Engineer: The target is 2-succinyl-6-hydroxy-2,4-cyclohexadiene-1-carboxylate synthase from Actinomycetes: MNLAYDERGKGDPVLFIAGRGGAGRTWHLHQVPALQRAGYRVITFDNRGVGATENAEGFGTEQMVADTAELIEKLGAAPAHVVGVSMGSFIAQELMLARPDLVRSAVLMATRGRHDRAREFFRTAERDLAASGVQLPPTFDAKVRMLESFSPKTLNDDVLVRDWSEMFTMWPTKQTPGLVAQSDAAPVGNRLPAYRAITAPVLVIGFADDVVLPPHLGREVADAIPNARYLEIPDTGHLGFIEKPDAVNAALLEFLAGQP

The starting nanobody, numbered sequentially: QVQLQESGGGLVQAGGSLRLSCAASGSDSGHLNDGWYRQAPGKQRELVAAINFDDNEKYANSVKGRFTISRDNAANTVYLQMNSLKPEDTAVYYCNVMRFLSSPSRYNYWGQGTQVTVSS

Modelled complex:
């Protein structure tokens, strides 16, 4: 599948994989400039289901993994460092199983290796909303996204709340077939036993206040992967790479610099 | 600190065109949202156009089809192309940039404004 992508800089390739509904350009807010300045070749892309393919349907984790592998090969970026968040971390985990030859190392932010009752319910609820065709009032949609995205410390900062509430209200969630398909694409069941076979060096980053993918689920992934480290960032919610960009960028750069 | 400088305003006949520019100092490419607002005398400031980091565009109903927002990330500049101008477009136009810096209090920046006057 021909997915939109961007490349910046020269050097060792680092591929970023966005979460559900996230555009590749999300990484350009904080991560791409930092890694480009550090001398990396930084690759971002729109997953199947966003942007030009927002109307795509009927795909799962296997197709998204294959899309990622195809992009790495097409760009001559093998083996790449891979950085994922949320759904992008699930894709990176399954990519390392399916194509270990393509991944030099990985950073997995806000991830899980199993589907617990809360995550199963949240996925079902989001899918039901999208399937209903209901459009939430923009301010209510913004409230829900803020509660999911940010730490209590950020949500008690009047300046940050003003700015984020204006931003999310201005750009409400668009319910598309691709967003529904991405919800259905997430791995179900317990994948932790399979992750013992991952051989690449891995850093798992958990965000202490993440209610969407809590840090203990990421810790389980780090425990399952033989060559993994775990780092937890305090006072940070699910969008931690945007909420605490300096801490995330420092962790990324430290980990990558340590790789042969 | 981000500083914004608007240019391109002025006097124009109805039906004419202007292109506003807003240059941001400090070469940082992390703009989350760029916008143009306007304020006519005695009126509230209103959104004219916005573009987010993902190139989604939004327009006030009064300017749809006539105005186009764009940006040049390399030049750290956002533009407003205004075509088919009407006297009711007369206002001071303000550039707004929302950026997420690590500093906790500097996320939302406003320009000083540039006057647009559309004569009959």
């Amino acid at each position: 599948m021909n997915l939109a992508y961007d490349e910046r800089g020269k050097g060792d390739p680092v591929l970023f994989i966005a979460g559900r509904g996230g555009a590749g350009r999300t990484w350009h807010l904080h991560q791409v400039p930092a890694l480009q300045r550090a001398g990396y070749r930084v690759i971002t892309f729109d997953n199947r289901g966003v942007g030009a393919t927002e109307n795509a349907e009927g795909f799962g984790t296997e197709q998204m993994v294959a899309d990622t592998a195809e992009l790495i090969e097409k760009l001559g970026a093998a083996p790449a460092h891979v950085v994922g968040v949320s759904m992008g971390s699930f894709i990176a985990q399954e990519l390392m199983l399916a194509r270990p030859d393509l991944v030099r190392s990985a950073v997995l932010m806000a991830t899980r290796g199993r589907h617990d009752r809360a995550r199963e319910f949240f996925r079902t609820a989001e899918r039901d909303l999208a399937a209903s065709g209901v459009q939430l009032p923009p301010t209510f949609d913004a409230k829900v996204r803020m509660l999911e995205s940010f730490s209590p410390k950020t949500l008690n900062d009047d300046v940050l709340v003003r700015d984020w509430s204006e931003m999310f209200t201005m750009w409400p969630t668009k319910q598309t077939p691709g967003l529904v398909a991405q919800s259905d694409a997430a791995p179900v069941g317990n994948r932790l036993p399979a992750y013992r076979a991952i051989t690449a060096p891995v850093l798992v980053i958990g965000f202490a206040d993440d209610v969407v993918l809590p840090p203990h689920l990421g810790r389980e992934v780090a425990d399952a992967i033989p060559n993994a480290r775990y780092l937890e960032i305090p006072d940070t919610g699910h969008l931690g790479f945007i909420e605490k960009p300096d801490a995330v960028n420092a962790a990324l750069l430290e980990f990558l610099a340590g790789q042969p | 600190q981000v500083q914004l400088q608007e240019s391109g305003g002025g006097l124009v006949q109805a039906g004419g065109s202007l292109r506003l520019s807003c240059a941001a100092s400090g070469s940082d490419s992390g703009h989350l949202n760029d916008g143009w607002y306007r304020q006519a005398p005695g009126k509230q400031r209103e959104l004219v156009a916005a573009i987010n980091f993902d190139d989604n565009e939004k327009y006030a109903n009064s300017v749809k089809g006539r105005f186009t927002i764009s940006r040049d990330n390399a030049a750290n500049t956002v533009y407003l192309q205004m075509n088919s101008l009407k006297p009711e477009d007369t206002a001071v136009y303000y550039c707004n940039v929302m950026r997420f810096l690590s500093s906790p209090s500097r996320y939302n920046y406003w320009g000083q404004g540039t006057q647009v006057t559309v004569s009959s």

Analyst: All structures and effects come from computation rather than experiment.

Engineer: What does A50Y do in the binder's CDR2?

Analyst: It is predicted to impair binding severely. A50 lies against the target's W171, and the tyrosine variant has no reliable docked arrangement. There is probably no room for a ring here.

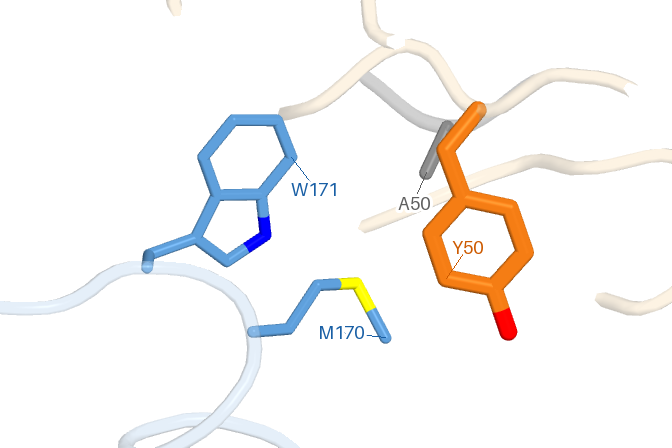
A50Y near target M170 and W171, with the old side chain gray, the new one orange and target residues blue. Here and below, any dashes link polar atoms that lie close in one sampled model; the discussion ignores those that don't recur across predictions.

Engineer: And N33G+F53H+K58R+Y107Q?

Analyst: The modelled interaction gets far weaker, again with no dependable placement. In the reference, our best design so far, binder N33 hydrogen-bonds to target W171, F53 touches target R25, T26, L29 and M167, and K58 bonds to the backbone of target M170. All three change together, so none can be singled out.

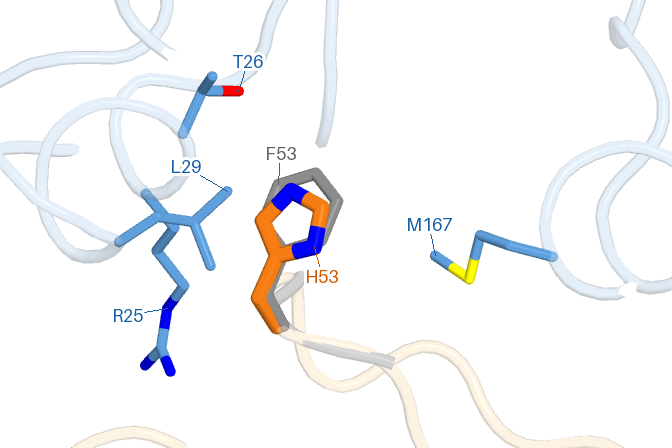
F53H laid onto the earlier design's pose, beside target R25, T26, L29 and M167.

Engineer: What about N56D in CDR2?

Analyst: Predicted binding is essentially unchanged. Aspartate resembles asparagine in shape and rests on target W171 too, so the charge seems tolerated. The reference stays.

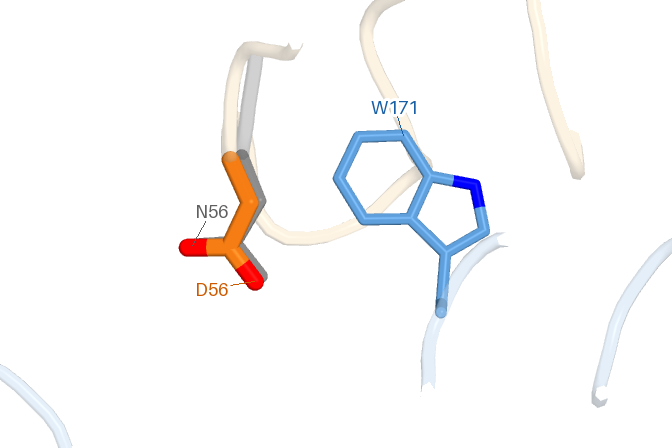
N56D beside target W171.

Engineer: How does G30A+K58V fare?

Analyst: The modelled interaction gets weaker. In CDR1, alanine fits more closely against target H28 and L29. Valine keeps contact with target W171 but cannot make lysine's hydrogen bond to the M170 backbone.

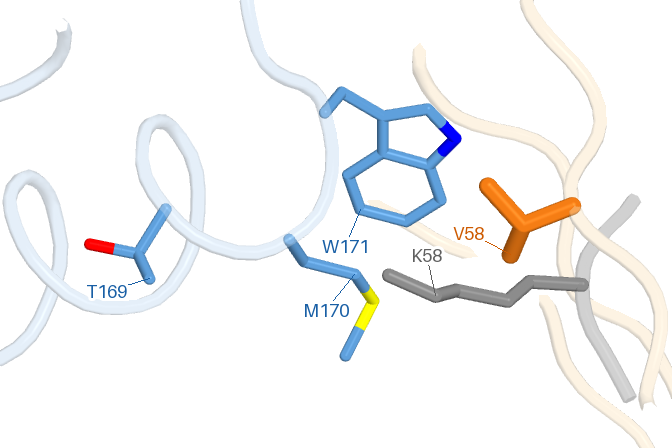
K58V near target T169, M170 and W171.

Engineer: And K58V alone?

Analyst: The prediction hardly moves. The hydrogen bond goes, but valine touches target M170 and W171, and binder F53 gains a backbone bond to target R25. Losing lysine alone therefore doesn't explain the previous step.

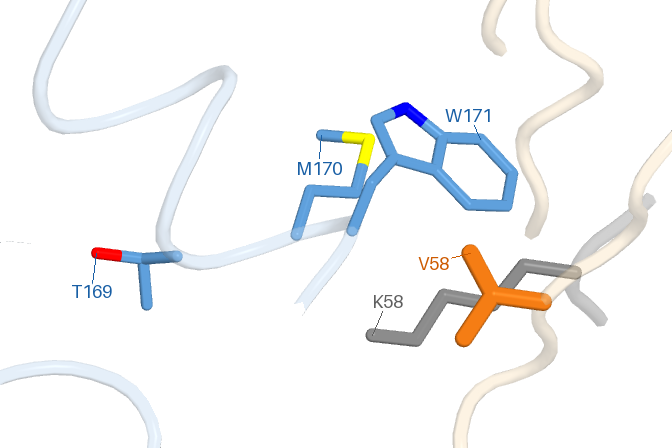
K58V alongside target T169, M170 and W171.

Engineer: What comes of F53Y+E57D+F100Y+S102G?

Analyst: They are predicted to impair binding. Binder Y53 loses contact with target R25. In CDR3, Y100 leaves target H30, keeps W164, reaches L160 and I242, and bonds to the E243 backbone. Binder positions 57 and 102 remain peripheral. The contacts don't reveal which substitution is costly.

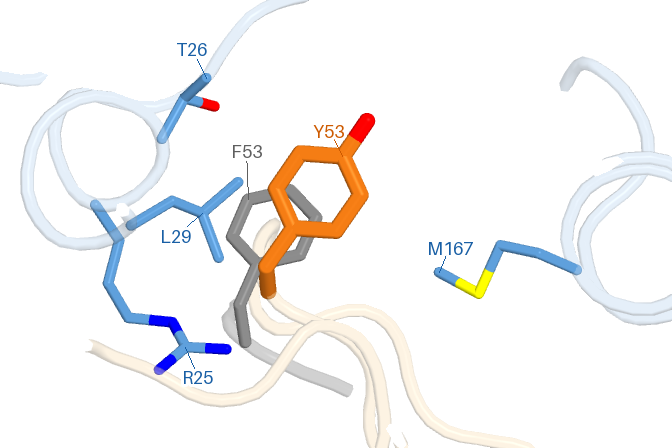
F53Y near target R25, T26, L29 and M167.

Engineer: What about G30A by itself?

Analyst: The modelled interaction stays about level. Alanine nestles against target R25, H28 and L29, with a backbone hydrogen bond to H28, while binder D55 loses its salt bridge to R25. G30A and K58V thus look harmless separately but costly together, and neither is kept.

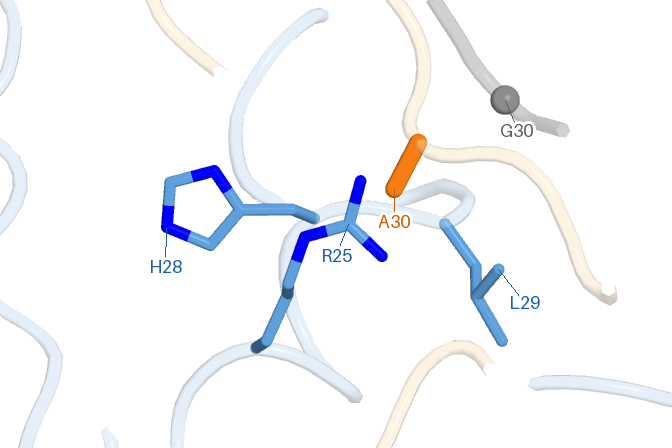
G30A beside target R25, H28 and L29.

Engineer: Then D55N+F100V?

Analyst: This pair is predicted to improve binding and becomes the reference. Binder N55 gives up the salt bridge to target R25, which gains a bond from the backbone of binder F53. V100 keeps target H30 and trades W164 for L29. A smaller side chain may let CDR3 settle better, though neither substitution is isolated.

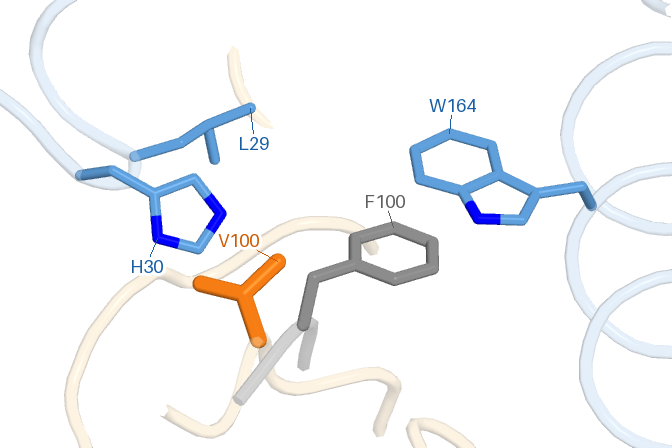
F100V among target L29, H30 and W164.

Engineer: What happens with D54R+K58T in CDR2?

Analyst: The modelled interaction gets much weaker, and the binder shifts. R54 only grazes target G21, A23 and T26, threonine loses the bond to target M170, and binder L32 leaves target L29. A positive charge near target R25 could be unwelcome, but that is an inference.

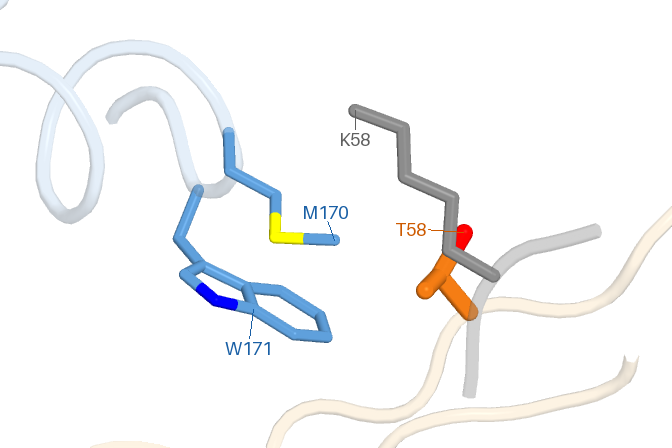
K58T near target M170 and W171.

Engineer: And I51F+V100M+S102P+Y107S?

Analyst: The set is predicted to impair binding. In this reference, binder Y107 lies against target L160, D163 and W164, with a backbone bond to D163, and serine retains none of that. M100 moves from target L29 and H30 to L160 and W164, while F51 and P102 contribute little contact. Losing the tyrosine is a plausible cause.

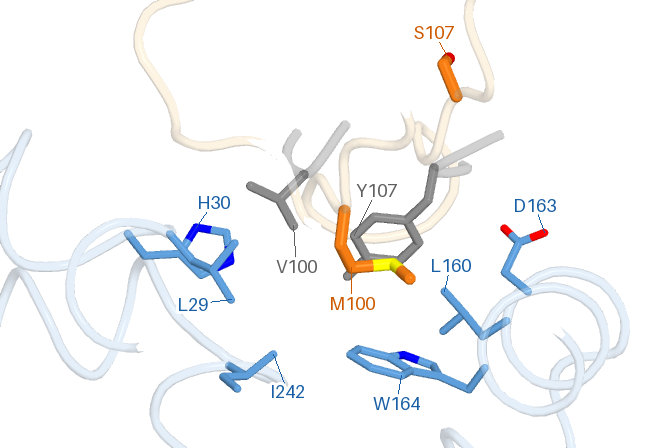
V100M and Y107S near target L29, H30, L160, D163, W164 and I242.

Engineer: How about H31F+D54A+N56D+S102P?

Analyst: Predicted binding holds roughly steady. Binder positions 31, 54 and 102 have at most glancing contact before and after, and D56 still meets target W171. Binder D28 gains salt bridges as L32 loses target W164, perhaps an even trade. The reference stands.

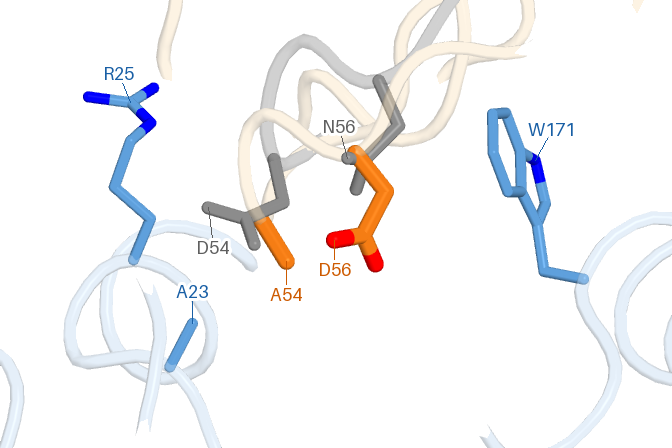
N56D and D54A near target A23, R25 and W171.

Engineer: What does P104L do in CDR3?

Analyst: The modelled interaction gets stronger, so it carries forward. Proline has no lasting contact, whereas leucine reaches target F150, T154, L160, W164, I242 and E243, a largely hydrophobic pocket. Its backbone also bonds to W164. Replacing proline frees a backbone NH and loosens the loop, which may matter alongside filling the pocket.

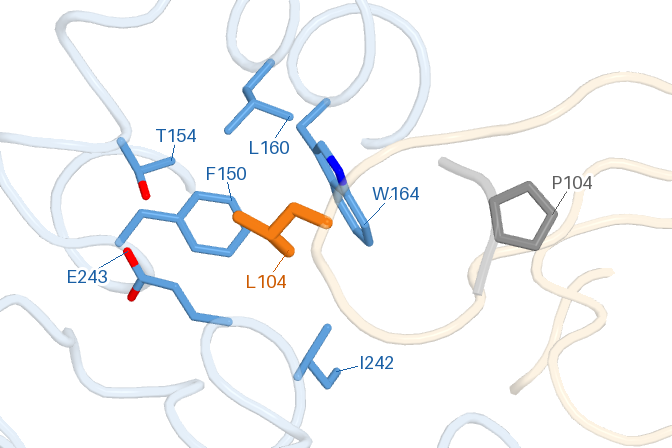
P104L, with the old binder laid onto the new pose, amid target F150, T154, L160, W164, I242 and E243.

Engineer: And G30A+V100A+S105R+R106I?

Analyst: Together they are predicted to improve binding, giving a new reference. Binder R106 gives up salt bridges to target D163 and E166. R105, where serine only brushed target L160, now takes over the D163 bridge and lies along V159 and L160, despite the nearby positive R162. I106 covers target W164 and M167 and bonds to D163 through its backbone. A100 moves to target W164, and A30 adds contact with target R25. The pattern suggests a better match of charge and hydrophobicity to this helix, but the credit is shared.

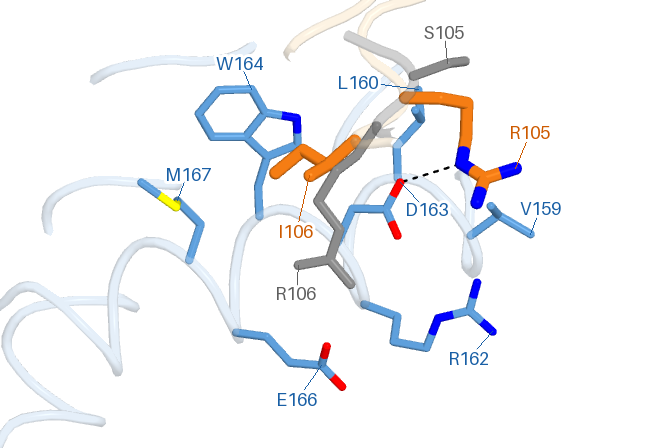
R106I and S105R along target V159, L160, R162, D163, W164, E166 and M167.

Engineer: What does K58V do on this reference?

Analyst: Here the modelled interaction gets weaker. Valine keeps target W171 but loses M170 entirely, and binder A100 leaves target W164. In step 5 valine still touched M170, and in step 4 it didn't, so retaining that contact may decide whether it is tolerated.

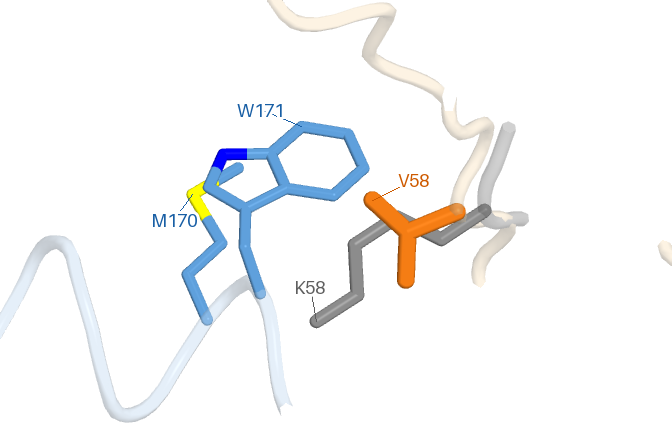
K58V beside target M170 and W171.

Engineer: What about I51L+L104N?

Analyst: There is little predicted change, and the reference stays. Binder position 51 remains marginal. N104 loses much of leucine's pocket contact but still touches target W164 and E243, keeps the backbone bond and adds a side-chain bond to W164. Polar bonding apparently can stand in for hydrophobic filling.

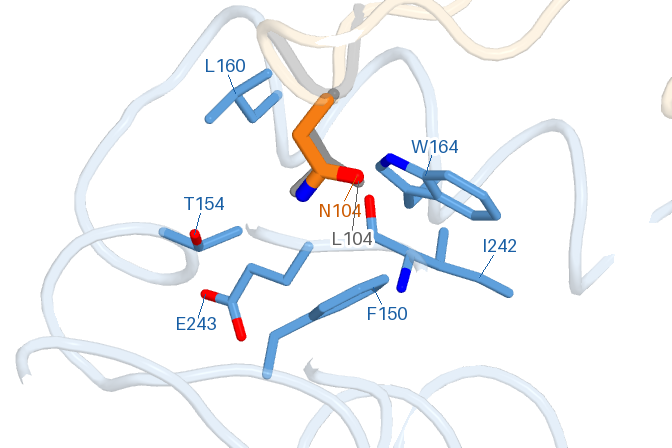
L104N among target F150, T154, L160, W164, I242 and E243.

Engineer: And F53W+N56S+L104V+I106V?

Analyst: These are predicted to impair binding. W53 gains bonds to target R25 and T26, and S56 stays on target W171. However, V104 no longer reaches target F150, T154 or I242, V106 loses target M167, and binder D28 loses its bridge to target R37. The shorter valines may underfill their sites without polar compensation, though neither is isolated.

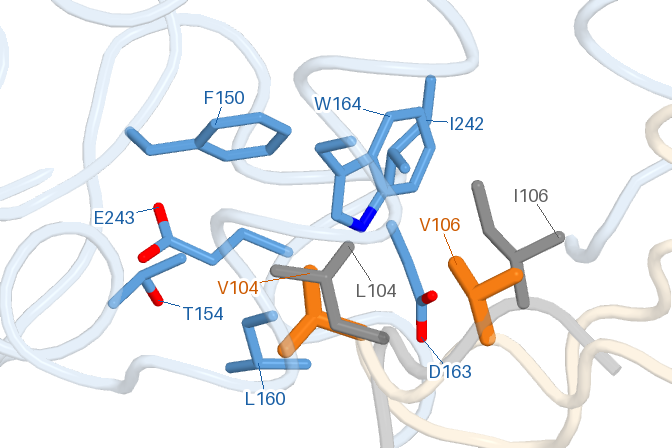
L104V and I106V near target F150, T154, L160, D163, W164, I242 and E243.

Engineer: Which design is best overall?

Analyst: The one from step 13, carrying G30A+D55N+F100A+P104L+S105R+R106I. Its modelled interaction is far stronger than the starting design's, and its interface is confidently predicted.

Its sequence is: QVQLQESGGGLVQAGGSLRLSCAASGSDSAHLNDGWYRQAPGKQRELVAAINFDNNEKYANSVKGRFTISRDNAANTVYLQMNSLKPEDTAVYYCNVMRALSSLRIYNYWGQGTQVTVSS

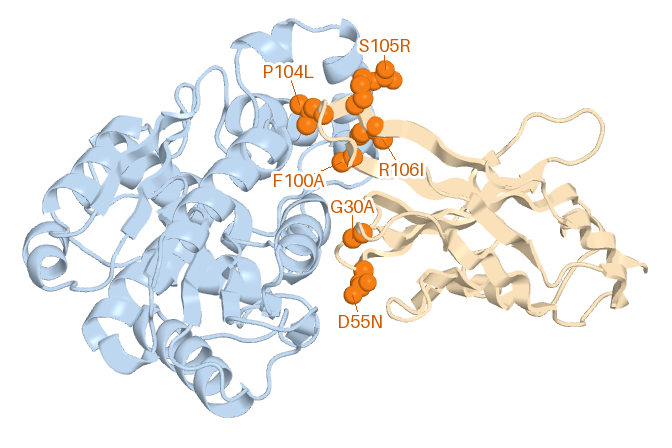
The whole final complex, with the target pale blue, the binder pale orange and side chains that differ from the start as orange spheres.

Engineer: So what does this target want from a binder?

Analyst: The predictions favor a CDR3 fitted to the helix bearing target D163 and W164. That means leucine at binder position 104, or possibly a hydrogen-bonding asparagine, with a positive side chain at 105, a hydrophobic isoleucine at 106 and a small residue at 100.

Around target M170 and W171, they favor a small A50, a hydrogen-bonding N33 and the long reach of K58. In CDR1, binder D28 pairs with target R37, A30 meets target R25 and H28, and L32 supplies hydrophobic contact to target L29, W164 and M167.

They argue against tyrosine at binder position 50, proline at 104 and shortening K58. On the less certain evidence of grouped substitutions, they also disfavor arginine at 54, serine at 107 and valines at both 104 and 106.